Researcher: The target is a thioesterase domain-containing protein, with this sequence: MSQPEHLRSDYRHFQPITTRWHDNDIYGHVNNVVYYGYFDSAVNAYLIERGGLDIHEGGVVGFVVSSSCDYFASIAFPDRIEVGLRVGKLGNSSVQYELAIFKQGEDEACAAGRFVHVFVDRESNRPVPIPEALRAALAELVVAG

The starting minibinder is: HHRHWRPAKVYVIRGDEVEVYDAEVDLDKVEVDDNGDYYFEEDGRYYVVIKDLDGDLMVIVFQ

The two are predicted to dock like this:
Amino acid sequence: MSQPEHLRSDYRHFQPITTRWHDNDIYGHVNNVVYYGYFDSAVNAYLIERGGLDIHEGGVVGFVVSSSCDYFASIAFPDRIEVGLRVGKLGNSSVQYELAIFKQGEDEACAAGRFVHVFVDRESNRPVPIPEALRAALAELVVAG
Amino acid sequence: HHRHWRPAKVYVIRGDEVEVYDAEVDLDKVEVDDNGDYYFEEDGRYYVVIKDLDGDLMVIVFQ
Repeated sequence: MSQPEHLRSDYRHFQPITTRWHDNDIYGHVNNVVYYGYFDSAVNAYLIERGGLDIHEGGVVGFVVSSSCDYFASIAFPDRIEVGLRVGKLGNSSVQYELAIFKQGEDEACAAGRFVHVFVDRESNRPVPIPEALRAALAELVVAG
Repeated sequence: HHRHWRPAKVYVIRGDEVEVYDAEVDLDKVEVDDNGDYYFEEDGRYYVVIKDLDGDLMVIVFQ
């Protein structure tokens, strides 16, 4: 018996995302390019709120090296959605996130994505170890297989 | 002299621009653990080597 690949119960943190009228393309569904914005917002909101990322004064930022998304079902304004977030691998300077979009009340994902962050010094753009507070917050999202 | 080389996707970071290409990397220069990445500096460039979630190598070069 096969199992769904991306269930709500598989994720550790959920970020509510407000869909907007402008998110829909001419065909009445959220355009695929907009999904990246949802994912990016969810990751950065977590880093700021839980991890203490200081976007104004901090010297460290997460640089997105690679991103991907698989689409299973369409979403559209005014759907109520959440981005589910978990960490597949937590490295010294890098994080591999796993993300999914869920409509409110649904357990199966509409889309699933992956982001690779490398943390860098904001001034030099050189990789640095993940700061302790950010690492602690990210460690809470690591999934045991 | 290439006995421990493996295919990798190389990401060259220049400011906010990324160039991506396929190459082979010398495993004797890097050690990739199962839980993370390997970091080193060579010739004034900074390298992060990641084993992605599919088991494929990513080499990120910061210039």

Modeller: All structures and effects of sequence changes here are inferred from computational predictions, not measured.

Researcher: Is G15V/D34R/D52S predicted to improve on the starting sequence?

Modeller: No, it is a large step backward. Originally, the backbones of binder G15 and D52 hydrogen-bond to target N125 and K89 respectively, while loop residue D34 only grazes K89. The variant has no reliable placement on the target, so no single swap can be blamed.

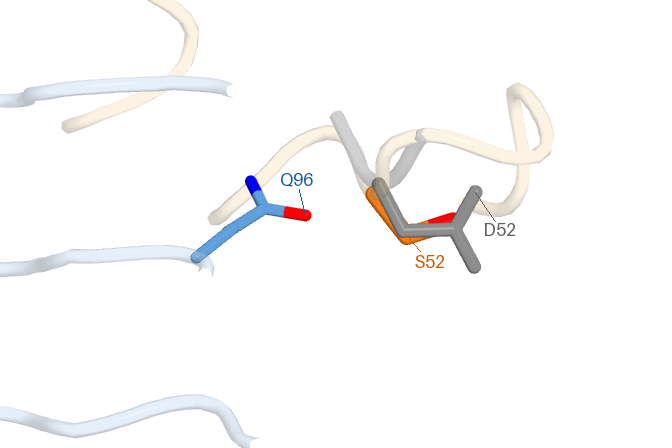
D52S near target Q96, with the old side chain gray, the new one orange and the target blue. Throughout, dashed lines are the polar contacts of just the one model drawn; a bond that most other predictions lack is treated as absent in the text.

Researcher: Does N35L/L53Y/F62Y leave the target more firmly bound?

Modeller: No, far less firmly, in the prediction. Binder N35 hardly meets the target, but loop residue L53 nestles among target G88, K89, Q96, E98 and R114, and strand residue F62 rests on V118, V120 and P127. Tyrosine might crowd either site, though no dependable pose emerges to show it.

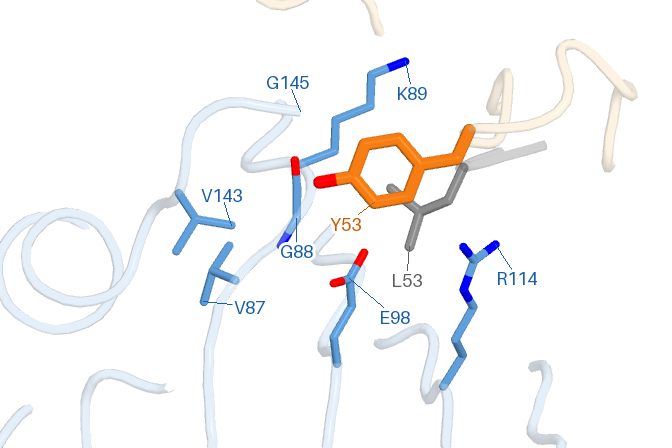
L53Y beside target G88, K89, E98 and R114.

Researcher: What does F62N alone do to affinity?

Modeller: It sharply lowers predicted affinity, leaving the binding mode uncertain. A small polar amide replaces the ring covering target V118, V120 and P127, which suggests this sequence depends on that hydrophobic contact.

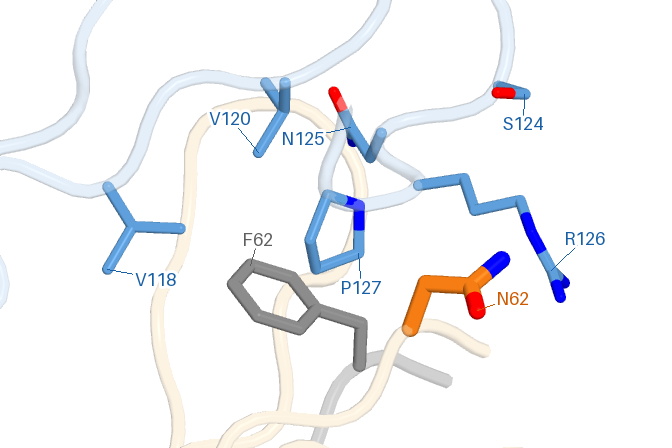
F62N near target V118, V120, N125 and P127.

Researcher: Imagine the parent sequence with only D37N/F62N changed. How would affinity compare?

Modeller: It is predicted to be much lower, with no trustworthy pose. In the parent sequence, binder strand residue D37 hydrogen-bonds to the target backbone from N92 to S94 and to the S94 side chain. Since F62N is so damaging alone, this says little about D37N.

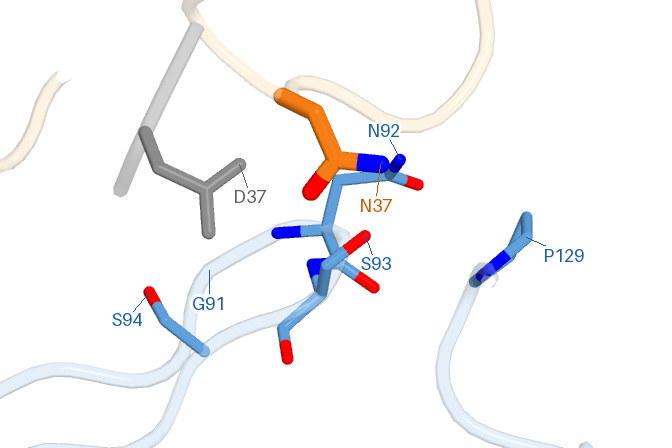
D37N near target N92, S93 and S94, with the variant laid onto the earlier design's pose.

Researcher: True or false: I13V/D37R/L53M would outperform the parent sequence.

Modeller: False, it is predicted to underperform badly and finds no convincing placement. Binder I13, in the first strand, originally touches target F63. Valine shortens it, methionine makes position 53 more flexible, and arginine reverses the charge at 37, where it could not accept aspartate's hydrogen bonds. These effects cannot be separated.

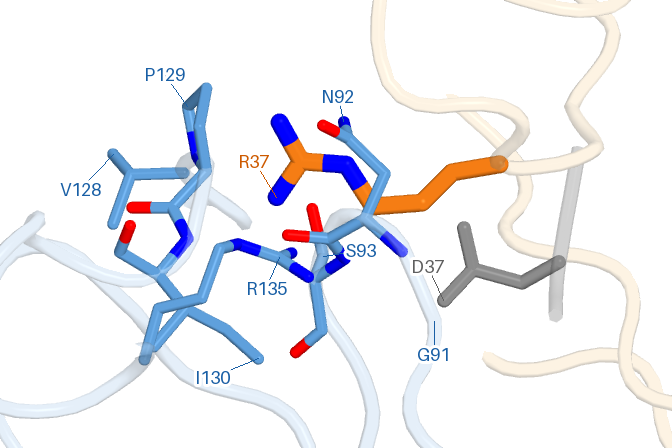
D37R near target G91, N92 and S93, with the variant laid onto the earlier design's pose.

Researcher: Is I50W a predicted improvement?

Modeller: No, a major setback. Binder I50 lies in a strand against target S94, just before residues whose backbones bond to the target. Tryptophan may be too bulky for such a close approach, but the variant's pose is too uncertain to confirm that.

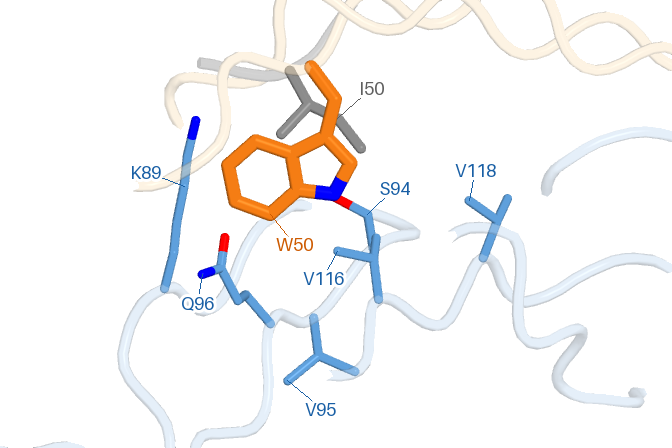
I50W among target S94, Q96, V116 and V118.

Researcher: Would I13V/F62N hold the target more firmly?

Modeller: No, the modelled grip is far weaker, without a credible arrangement. Both swaps remove hydrophobic surface, at binder 13 facing target F63 and at 62 facing V118 and V120. I13V evidently does not rescue F62N here.

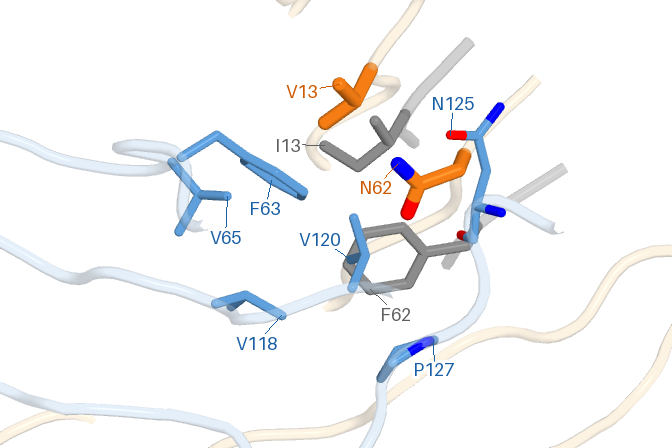
F62N and I13V near target F63, V118 and V120.

Researcher: How does D37N/V48L affect affinity?

Modeller: It raises predicted affinity, so this variant becomes the parent sequence. Binder N37 trades aspartate's network for hydrogen bonding to target S93. In the neighboring strand, L48 keeps valine's contact with target P127 and also reaches V118, plausibly filling that hydrophobic patch better. Binder N35 now engages target N92 and P129, and I13 reaches V65, while binder V18, I50 and D52 lose contacts. Neither swap can take sole credit.

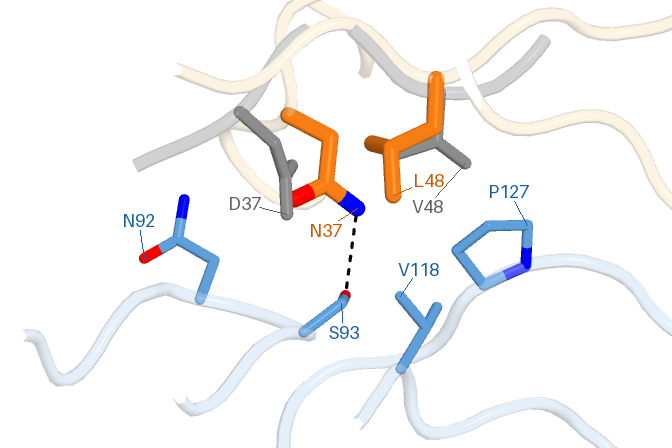
D37N and V48L beside target N92, S93, V118 and P127, with the old binder laid onto the new pose.

Researcher: Suppose this parent sequence carries F62N. How would affinity compare?

Modeller: It is expected to be far lower. Binder F62 here contacts target F63, V118, V120 and N125, whereas asparagine retains only N125. Binder I60 picks up V118, apparently without making up for the ring.

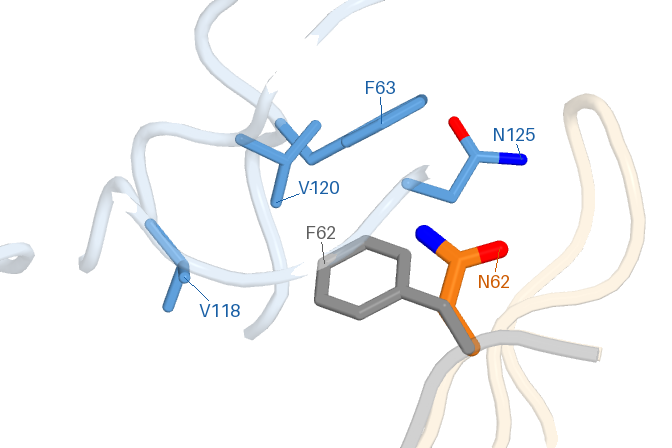
F62N among target F63, V118, V120 and N125.

Researcher: True or false: I13V/N35F/K51E would bind better than the parent sequence.

Modeller: True, it is predicted to, and all these swaps carry forward. Binder F35 keeps its backbone bond to target N92 and spreads from P129 onto V128, a nonpolar surface suited to a ring. Strand residue E51 retains backbone bonds to target K89 and Q96 and adds a salt bridge with K89, where lysine offered a like charge. Binder D52 and L53 also regain K89. V13 keeps target F63, though it and binder Y11 lose V65. The gain belongs to the combination.

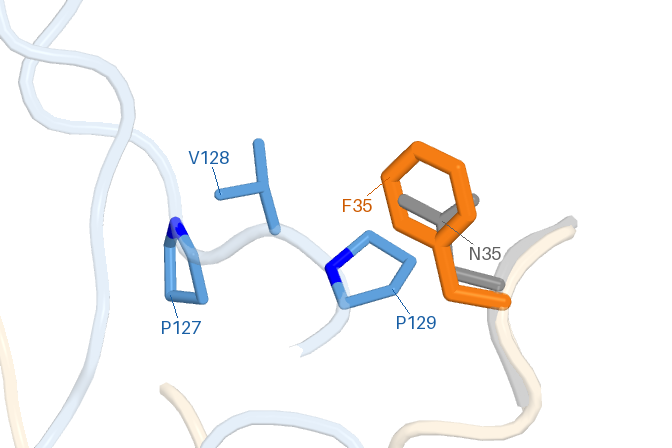
N35F beside target P127, V128 and P129.

Researcher: Is E51H/L53Q/D54Y predicted to be an improvement?

Modeller: No, a step backward. Binder H51 keeps its backbone bonds but loses the salt bridge to target K89. Q53 holds its backbone bond to target Q96 but gives up leucine's packing, and Y54 makes no lasting contact where aspartate paired with target R114. Binder D52 also lets go of K89. Lost charge pairing and lost packing could both contribute.

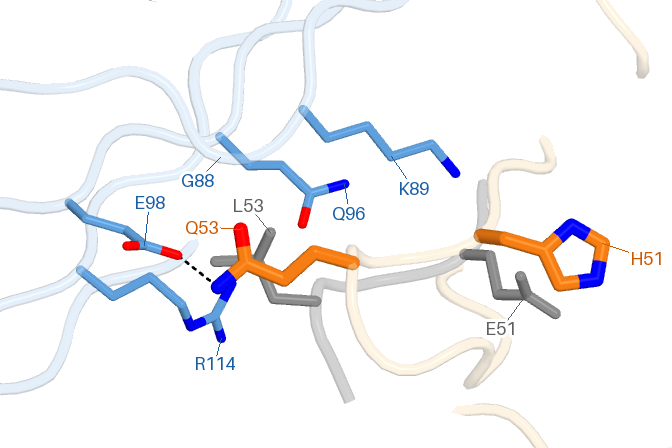
L53Q and E51H near target K89, Q96, E98 and R114.

Researcher: Is the target held more firmly with F35M/D52A/L53F?

Modeller: No, much less firmly, according to the prediction. Binder M35 keeps the ring's contacts and adds target P127, while A52 preserves the backbone bond to target K89. F53 still meets target Q96, E98 and R114 but leaves G88 and K89 for Y97. The ring may fit this site poorly, though the contacts don't explain so large a drop.

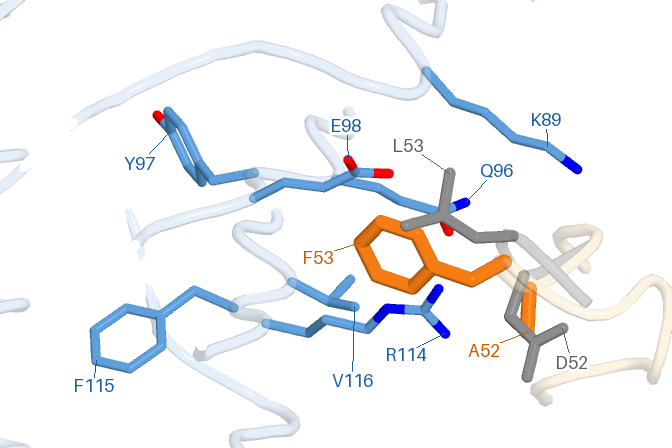
L53F and D52A near target K89, Q96, Y97, E98 and R114.

Researcher: What happens to affinity with V13Y/F35L/L53Q?

Modeller: Predicted affinity falls steeply. Binder Y13 leaves target F63 for V65, hydrogen-bonding to its backbone. L35 loses target V128, and binder Y11 loses S66. Q53 hydrogen-bonds to target E98 and touches R114 but no longer sits against G88, K89 and Q96. The new polar bonds seem not to repay the lost packing.

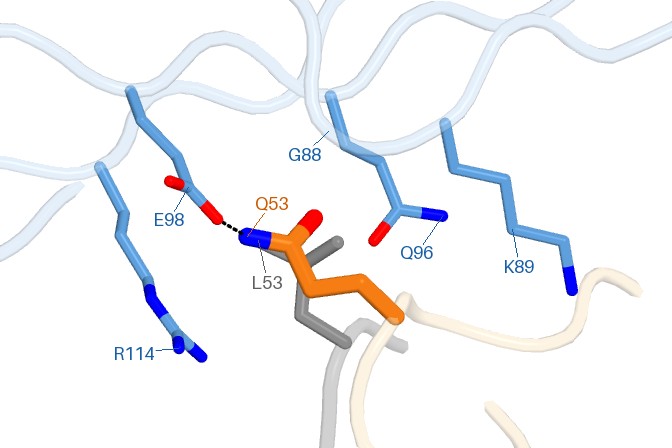
L53Q among target G88, K89, Q96, E98 and R114.

Researcher: Imagine a version differing only by F35Y/E41M. How would affinity compare?

Modeller: Predicted affinity is roughly unchanged, so the parent sequence stays. Binder Y35 reproduces phenylalanine's contacts with target N92, V128 and P129, suggesting either ring serves. Strand position 41 only brushes target R126, as glutamate or methionine.

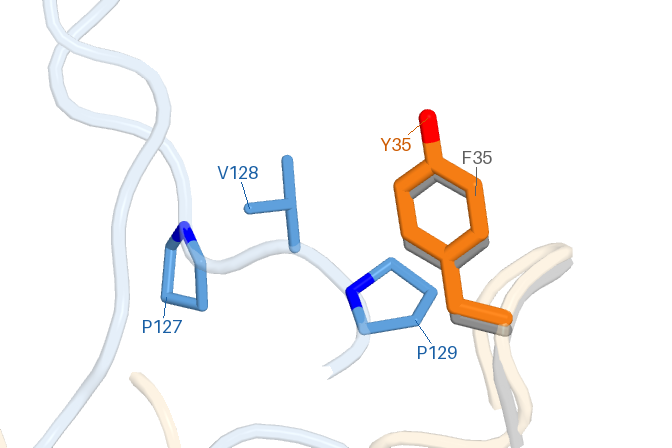
F35Y beside target P127, V128 and P129.

Researcher: True or false: F62Y would outperform the parent sequence.

Modeller: False, it is predicted to underperform. Binder Y62 keeps target F63, V118 and V120 and adds contact with N125. Its hydroxyl may be awkward to bury without a hydrogen bond, but the contacts alone don't explain the decline.

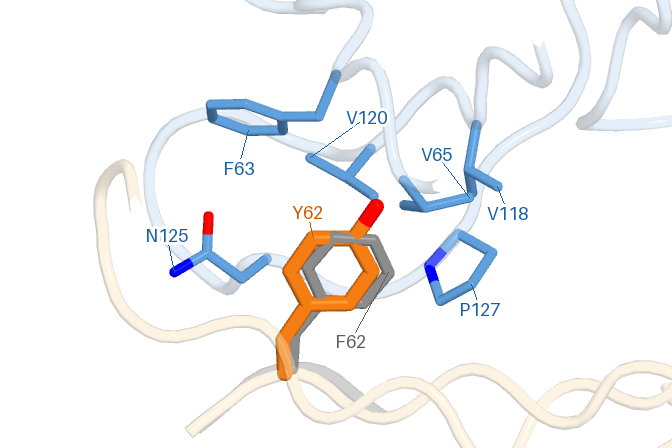
F62Y among target F63, V118, V120 and N125.

Researcher: Is F62N predicted to improve on this parent sequence?

Modeller: Yes, it is an improvement and is kept. Binder N62 gives up target V118 and V120 but keeps F63 and hydrogen-bonds to N125 through both backbone and side chain. Binder Y11 shifts from target S66 to V65 and S67, and V18 gains V65, while L48 loses P127 and I60 loses V65. When this swap last hurt, those N125 bonds were absent. Only I13V/N35F/K51E separates the two backgrounds, so that combination may position asparagine to bond productively.

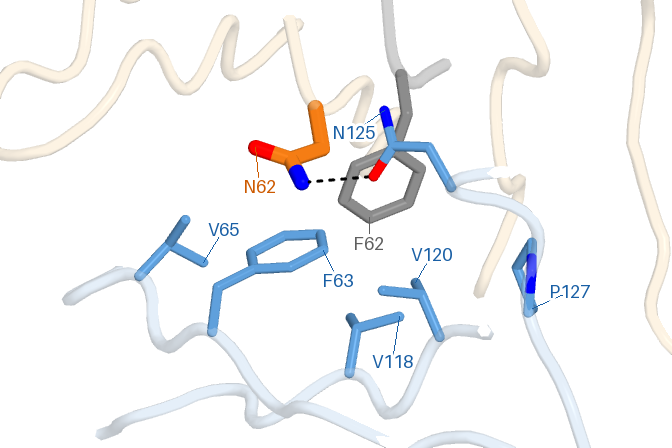
F62N among target F63, V118, V120 and N125.

Researcher: Which sequence is best overall?

Modeller: The one carrying I13V/N35F/D37N/V48L/K51E/F62N, predicted with a confident interface and far better binding than the start: HHRHWRPAKVYVVRGDEVEVYDAEVDLDKVEVDDFGNYYFEEDGRYYLVIEDLDGDLMVIVNQ

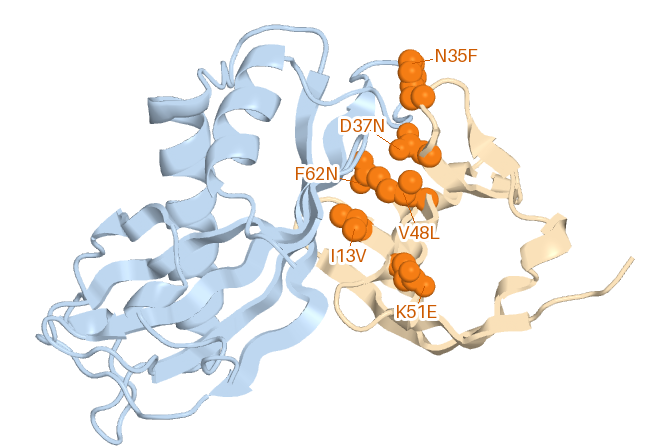
The final complex, with the target pale blue, the binder pale orange and the changed side chains as orange spheres.

Researcher: What does this target want from a binder?

Modeller: The predictions favor nonpolar cover for its exposed strands: binder Y11, V13 and V18 over target F63, V65 and S67, and L48, I50, M58 and I60 around V116 and V118. They also favor an aromatic ring at binder 35 against target V128 and P129, with N37 bonding to S93 and Y46 resting on R126 and P127.

Binder residues 51 to 53 supply backbone bonds to target K89 and Q96, with acids at 51 and 54 near the target's basic K89 and R114. Leucine is favored at 53: every variant replacing it fares worse, though always alongside other swaps.

The predictions argue against tryptophan at binder 50 and tyrosine at 62. Position 62 depends on its surroundings, favoring asparagine when it can hydrogen-bond to target N125, and phenylalanine otherwise.